# A nanobody interface with a DUF4279 domain-containing protein

The target was a DUF4279 domain-containing protein from Betaproteobacteria. The modelled site spanned several β-strands and their neighbouring loops, and the binder was a nanobody (VHH) of 118 residues. All structures were computer-generated, and all effects on binding were predicted from those structures rather than measured.

Target sequence: MSCILRVSGESLNVDSLLSEFQLEADRSWKKGEPRTLKGKLYTDSGANFVASGADLDEFNRQVNEATKYLEINAPVISEIVKFPGIQDAVLDFGVSLKEGYVTQFAYLPPKLIQLAASAGIGIEISHYACGNDDGEDS

Starting nanobody: QWQLVESGGGLVQAGGSLRLSCTASGFKARIAYAGWYRQTAGNEREWVAFIDLDGDTTYADSVKGRFTISRDNAKNTVYLQMNSLKPEDTAVYYCATEYYFHGYYYSWGQGTPVTVSS

Computed backbone of the complex, before any changes:
């Protein structure tokens, strides 16, 4: 579950959002709830929807699945983005950073960019430093 | 699924030392924040130590100067070095970790018992 549509806002009533739309959320949070083990609180409310279940090292698969997700759900996503209190709507791709690599590329095809722009959502690539050097061996 | 495995507990004499380990697996994201908690029978879980992303540490007053929390990001592992152990340190020790993966999540380990004999 490495590509997520994330929507959030400081004034968002996330329960109202989720009850109005049939898009199934993977997770939600509410302003004022505990965010960390030390008791820092969420400063906004929001929800995550799964756009791709591909792994962190399967970026092209994430792109293909997220593109289909946007195509299928375009009308609902456009309505969600306009819901009162939404400040941010982002399609967030998770990629693992490989230690020792000179570079890692992430190509975003024009169709994906057009679908995201038409839906009024941004694109984010989150780079995760993986705990076991990915693997392999370590 | 994020899974936490604690190890290193056991029986030790007062004044002795133990090193607890907590390794996160099943999910490739790195531990963002971690803490150790402990619980004695019939009581609520008590916070012991915390370490953040920058390596900054905080301790409960009851363990300051005796316990040290540290982390090894390459192994996705958090440690609690327990020195100068006292019988009142006897408890089940729980690791708790936070990670960021499209948001913050936290999980608890299953616990590792520590017994400090007088």
């Amino acid at each position: 579950m490495s590509c997520i549509l994330r929507v959030s806002g400081e004034s968002l009533n996330v329960d109202s959002l989720l009850s109005e739309f049939q898009l199934e959320a993977d997770r939600s949070w509410k302003k004022g709830e505990p965010r960390t083990l030390k008791g820092k609180l969420y400063t906004d409310s929001g929800a995550n929807f799964v756009a791709s279940g591909a792994d962190l090292d399967e970026f092209n698969r994430q792109v293909n699945e997220a593109t289909k997700y946007l195509e299928i759900n375009a009308p609902v996503i456009s309505e969600i983005v306009k819901f009162p209190g939404i400040q941010d709507a982002v399609l967030d791709f998770g990629v693992s950073l490989k230690e020792g690599y000179v570079t890692q590329f992430a190509y975003l095809p024009p169709k994906l960019i057009q679908l995201a722009a038409s839906a009024g959502i941004g694109i984010e690539i989150s780079h995760y430093a993986c705990g076991n050097d990915d693997g392999e061996d370590s | 699924q994020w899974q936490l495995v604690e190890s290193g507990g056991g029986l030790v004499q007062a004044g002795g030392s133990l090193r607890l380990s907590c390794t996160a697996s099943g999910f490739k994201a790195r531990i963002a924040y971690a803490g150790w908690y402990r619980q004695t029978a019939g009581n609520e879980r008590e916070w012991v130590a915390f370490i953040d992303l920058d390596g900054d540490t905080t301790y409960a007053d009851s363990v300051k100067g005796r316990f040290t929390i540290s982390r090894d990001n390459a192994k996705n592992t958090v440690y609690l070095q327990m020195n100068s152990l006292k019988p009142e340190d006897t408890a089940v020790y729980y690791c708790a970790t936070e990670y960021y993966f499209h948001g913050y999540y936290y999980s608890w380990g299953q616990g590792t018992p520590v017994t400090v004999s007088s």

Residues were numbered sequentially along each chain, not by an antibody scheme. Each variant carried one mutation in the binder and was compared with the current lead, the best design up to that point.

## CDR2 and the first half of CDR3

F50W presumably made the nanobody a better binder than the starting design, and this variant became the current lead. Both the phenylalanine and the tryptophan at this CDR2 position lay against L37 and K38, in a target loop. Elsewhere, binder Y37 lost its hydrogen bond to the backbone of target L37, binder A96 lost contact with that leucine, and binder K28 parted from target C130. The larger ring may have compensated by covering the loop more fully.

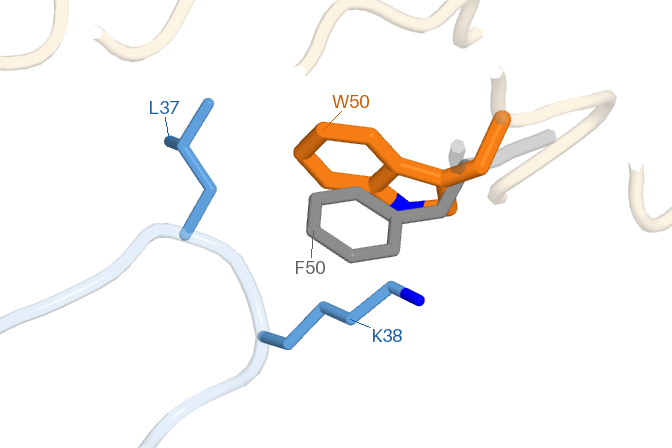
F50W beside target L37 and K38, with the old side chain in gray, the new one in orange and target residues in blue. Dashes in these pictures mark polar contacts in a single prediction; a bond that most other predictions lack is treated as absent in the text.

E98N left the predicted hold on the target far looser than that of the current lead. In CDR3, binder E98 had rested against target T36 and L37 and formed a hydrogen bond to the L37 backbone. The variant could not be placed reliably on the target. Asparagine is one carbon shorter and uncharged, so it may have been unable to reproduce that bond.

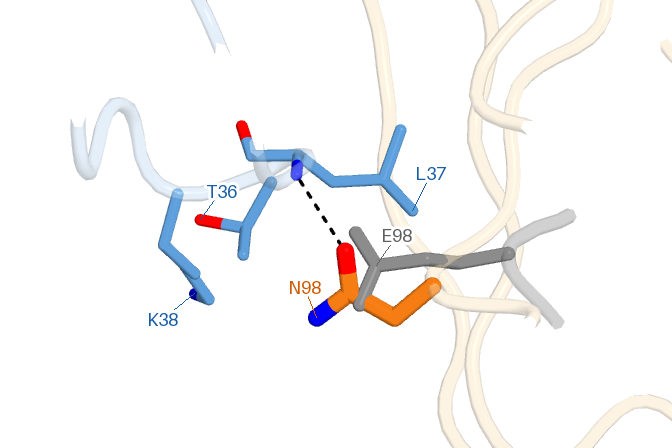
E98N with target T36, L37 and K38.

With H102Y, predicted binding weakened sharply. Binder H102, in CDR3, had touched target S2, I4 and D92, with hydrogen bonds to D92 and the S2 backbone, while its own backbone bonded to target N48 and Y128. No dependable arrangement emerged with tyrosine. A compact imidazole can bridge two polar partners through its ring nitrogens, which a longer phenol probably could not do among these strands.

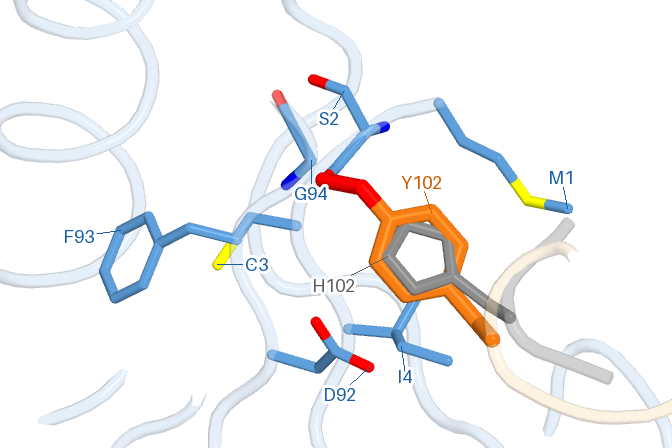
H102Y among target residues including S2, I4 and D92.

E98I presumably made the nanobody far inferior to the current lead as a binder, and the modelling did not settle on a position for it. Isoleucine could in principle pack against target T36 and L37, but its side chain cannot form the glutamate's hydrogen bond. Nonpolar contact alone appeared insufficient here.

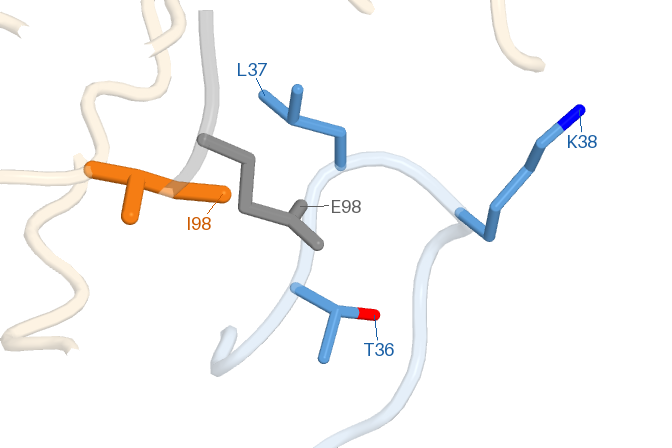
E98I with target T36, L37 and K38.

## Around the target loop from P34 to K38

Y33L tightened the predicted hold on the target and was carried forward. The tyrosine in CDR1 had made no consistent contact, whereas leucine reached both target L37 and K38. Binder A96 regained contact with L37 as binder W50 lost it, and binder K28 lost a backbone hydrogen bond to target G131. The smaller aliphatic side chain probably fitted more closely against the nonpolar parts of the loop.

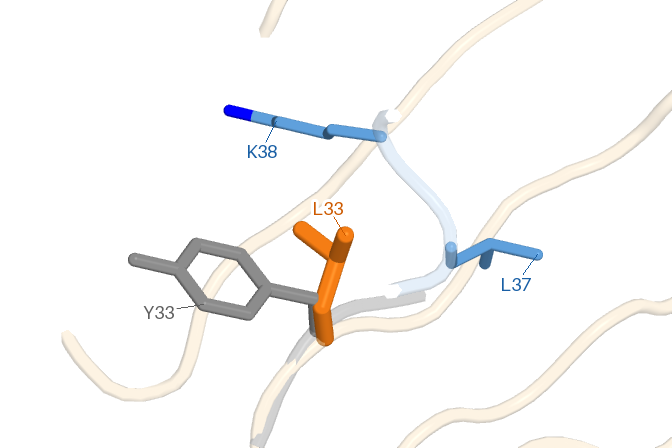
Y33L beside target L37 and K38.

With T58E, predicted binding held roughly steady, and the current lead was retained. The threonine in CDR2 had no lasting contact with the target, while glutamate formed a salt bridge with target K38. Surface charge pairs often yield little net gain because both partners must shed water, which may have applied here.

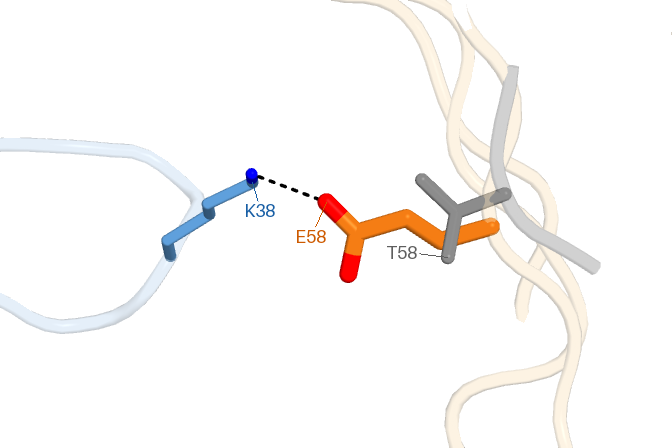
T58E with target K38.

E98H was predicted to make the nanobody a much poorer binder than the current lead. The contacts of glutamate with target T36 and L37 gave way to a complex too uncertain to interpret. Although histidine can form hydrogen bonds, its failure alongside asparagine and isoleucine suggested a need for the reach or charge of the carboxylate.

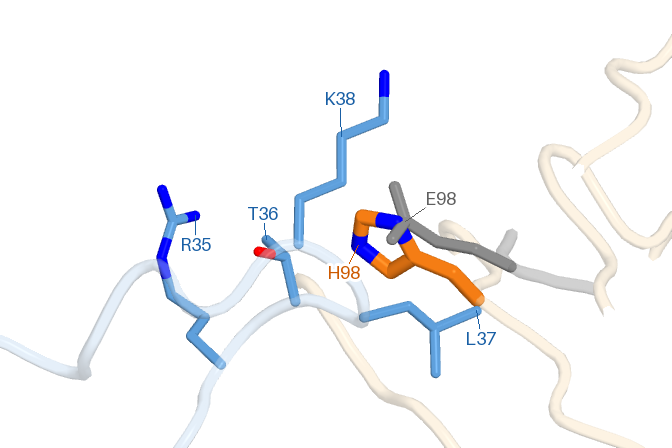
E98H with target R35, T36, L37 and K38.

Y106I left the computed hold on the target far tighter, and the current lead became Y33L+F50W+Y106I. The tyrosine in CDR3 had touched target T36 and L37, and isoleucine extended this contact to P34 and R35. Binder Y37 now met target L37, and binder Y99 and Y105 gained hydrogen bonds to target R27 and N48, respectively, although the backbone of binder Y104 lost its bond to R27. The compact, branched side chain may have let the whole loop settle against the nanobody.

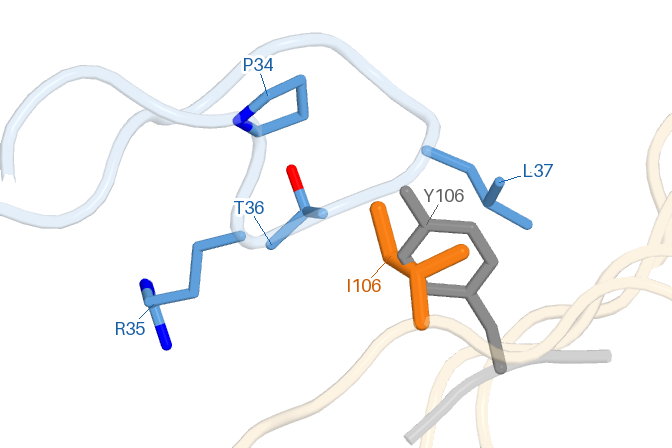
Y106I beside target P34, R35, T36 and L37.

## Positions 28 and 29 of CDR1

With K28R, predicted binding was essentially unchanged, so lysine stayed. Both side chains formed a salt bridge with target D55, but only lysine also lay against target L56. Either positive residue seemed adequate beside this acidic loop position.

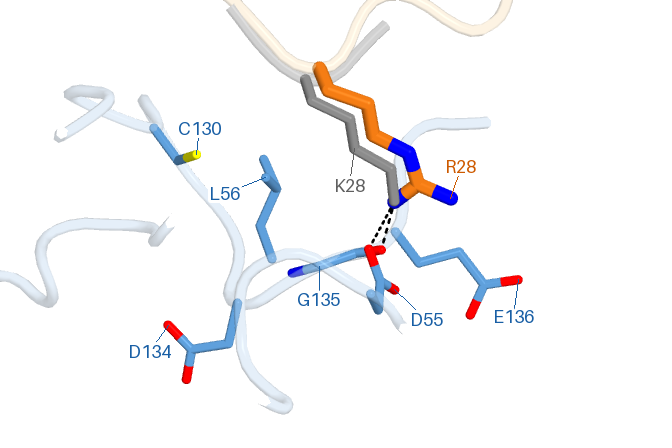
K28R with target residues including D55, L56 and C130.

A29V presumably made the binder inferior to the current lead. Alanine had sat against target Y128, whereas valine made no stable contact. The nanobody shifted, and the hydrogen bonds from binder Y99 to target R27 and from binder Y105 to target N48 disappeared. There may have been too little room for two extra methyl groups in the earlier arrangement.

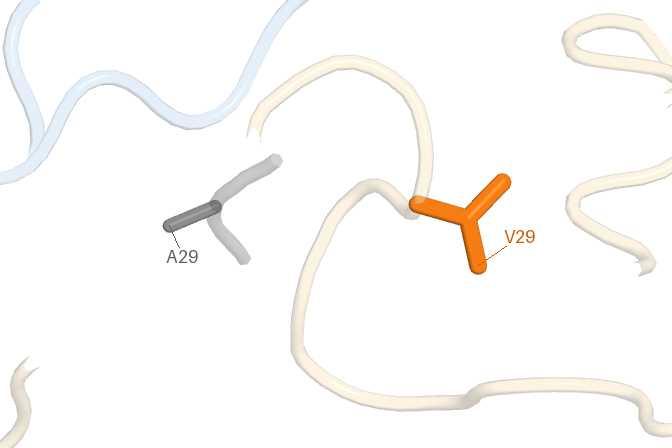
A29V, with the old binder superimposed on the new pose.

## The surface facing target L37 and K38

T58E, tested again now that the current lead contained I106, left the predicted hold about as it was. Glutamate once more paired with target K38 where threonine had made no regular contact. The salt bridge thus brought no clear benefit in either background, and the mutation was not kept.

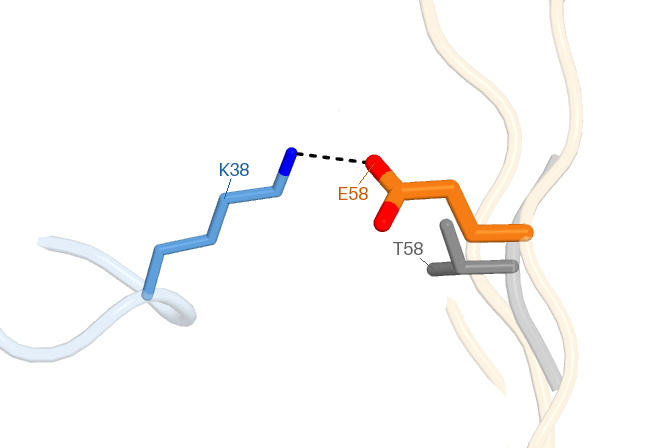
T58E beside target K38.

With A96L, predicted binding weakened greatly. Leucine at the base of CDR3 touched target L37, as alanine had. Binder W50 gained contact with target L37 and binder H102 with target S2, but binder Y37 lost L37, binder I106 lost target P34, and the bond from binder Y99 to target R27 broke. The added bulk probably displaced the loop from a seat that alanine had left open.

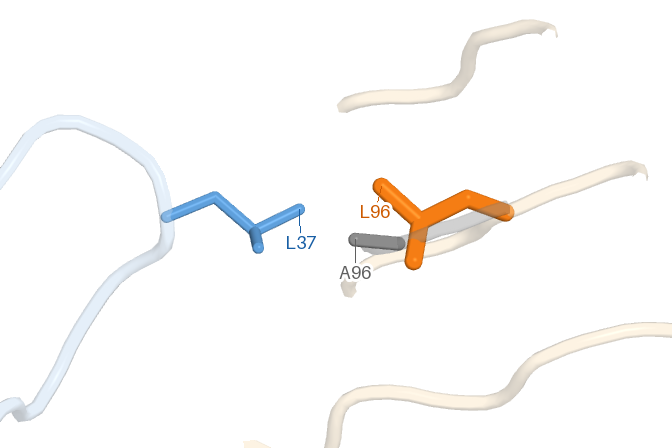
A96L with target L37.

L33I was expected to make the nanobody a poorer binder than the current lead. Both isomers contacted target L37 and K38, and binder W50 even regained L37, so the contacts did not explain the decline. Branching closer to the backbone may have suited this CDR1 position less well.

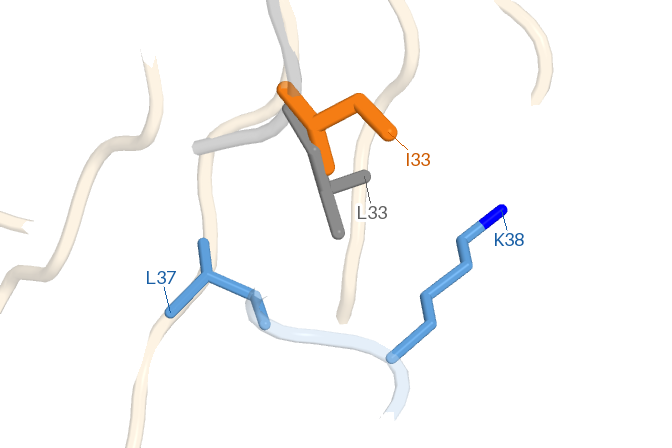
L33I beside target L37 and K38.

## The second half of CDR3

Y105Q left the modelled hold on the target much the same and was not adopted. Glutamine kept the tyrosine's contact with target R27 but not its hydrogen bond to target N48. Target R27 bonded to the backbone of binder Y104 in place of binder Y99, and binder H102 gained a bond to the backbone of target M1. These exchanges may have balanced out, and the aromatic ring appeared dispensable.

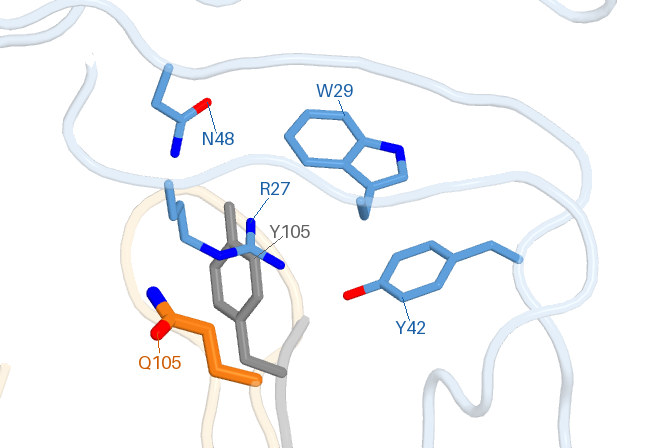
Y105Q with target R27, W29, Y42 and N48.

With Y105D, predicted binding weakened. Despite its opposite charge, aspartate only grazed target R27, and it lacked the bond to target N48. The nanobody moved: binder Y104 gained contact with target T36 and switched its backbone bond from target Y42 to R27, binder Y99 lost its bond to R27, and binder I106 lost target P34. Aspartate was probably too short to lie along the arginine as tyrosine and glutamine had.

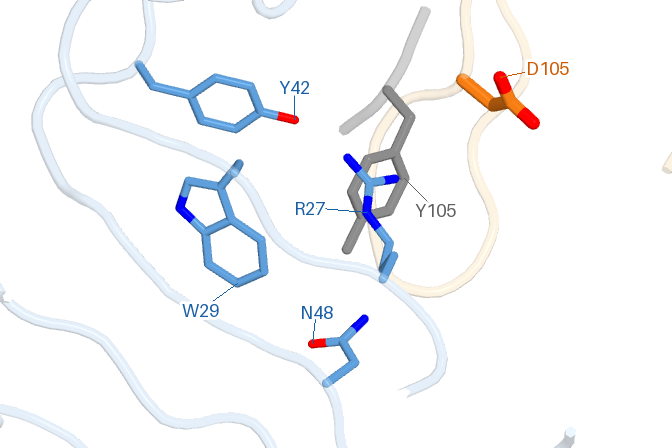
Y105D with target R27, W29, Y42 and N48.

I106N presumably made the nanobody inferior to the current lead in binding. Of the target stretch from P34 to L37 that isoleucine had covered, asparagine retained only L37. Binder Y104 changed partners as in the preceding variant, binder Y37 lost target L37, and binder Y99 lost its bond to target R27. Being smaller than tyrosine therefore seemed insufficient, and the nonpolar shape of isoleucine probably mattered too.

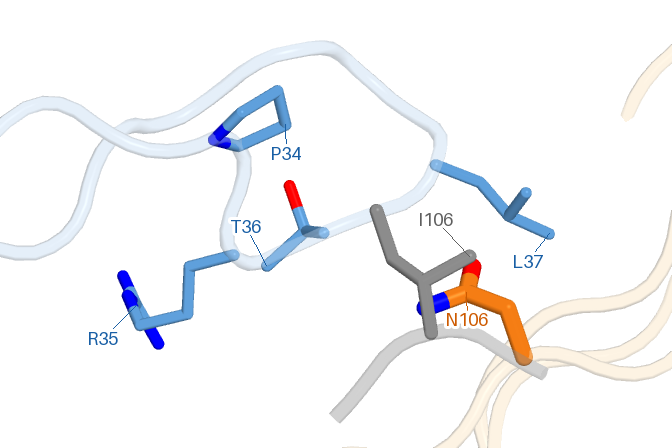
I106N beside target P34, R35, T36 and L37.

## CDR2 and CDR1 beside target K38

W50A left the predicted hold far looser than that of the current lead. Tryptophan had lain against target K38, whereas alanine made no persistent contact. Binder Y99 and Y105 lost their bonds to target R27 and N48, while the backbone of binder Y104 gained one to R27. Together with the earlier preference over phenylalanine, this suggested that a broad ring supported the lysine's hydrocarbon chain.

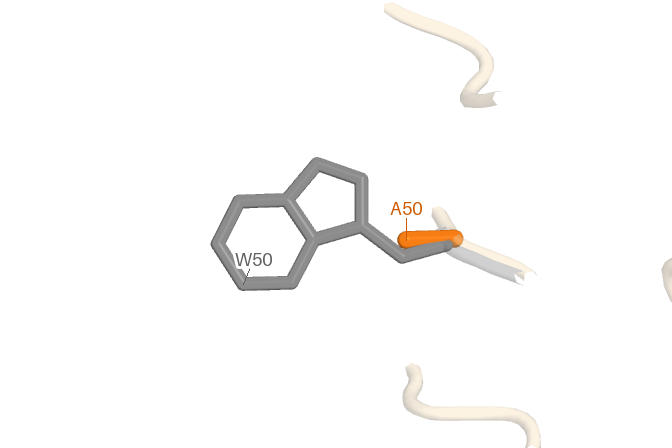
W50A, with the old binder superimposed on the new pose.

With L33E, computed binding declined. Leucine had contacted target L37 and K38, but glutamate merely brushed K38. Binder Y37, A96 and E98 all lost their packing against L37, although binder W50 regained it and the backbone of binder Y104 bonded to target R27. A carboxylate probably suited the nonpolar surroundings of the target leucine poorly, even with a lysine nearby.

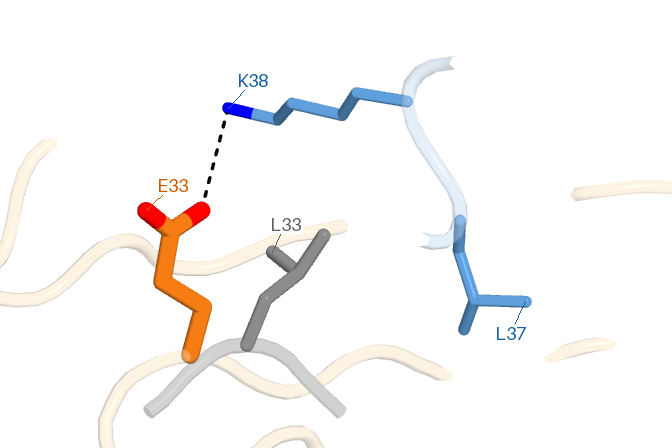
L33E beside target L37 and K38.

## The complete interface

The best design was Y33L+F50W+Y106I, which was predicted to bind far better than the starting nanobody and had a confidently modelled interface.

Final nanobody: QWQLVESGGGLVQAGGSLRLSCTASGFKARIALAGWYRQTAGNEREWVAWIDLDGDTTYADSVKGRFTISRDNAKNTVYLQMNSLKPEDTAVYYCATEYYFHGYYISWGQGTPVTVSS

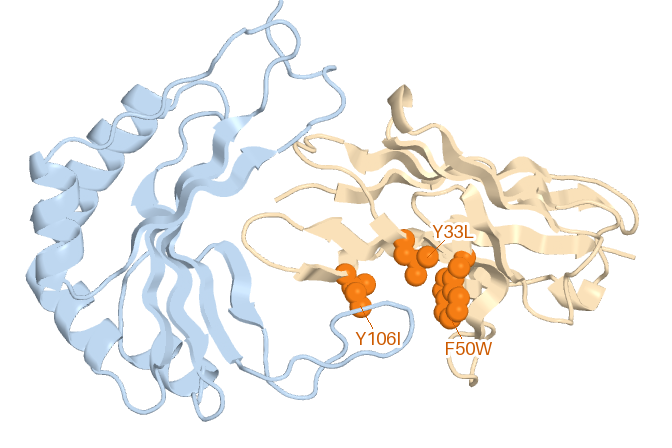
The final complex, with the target in pale blue, the binder in pale orange and the side chains of Y33L+F50W+Y106I as orange spheres.

The predictions favored a binder that cradled the target loop from P34 to K38 in a closely fitted, mostly nonpolar surface. This called for leucine at binder position 33, a broad tryptophan at 50, a small alanine at 96 and isoleucine at 106, with glutamate at 98 bonding to the loop backbone. On the target strands, they favored histidine at binder position 102 to bridge target S2 and D92, and a side chain at 105 long enough to lie against target R27. In CDR1, alanine at 29 suited target Y128, and either lysine or arginine at 28 paired with target D55. Binder Y100 and F101 also packed against target Y128 but were never varied.

The predictions disfavored added bulk at binder positions 29, 96 and 102, every tested replacement of E98, removal of the ring at 50 and a small polar residue at 106. Acidic residues introduced near target K38 or R27 were neutral or harmful, suggesting that shape and packing mattered more at this site than additional charge pairs.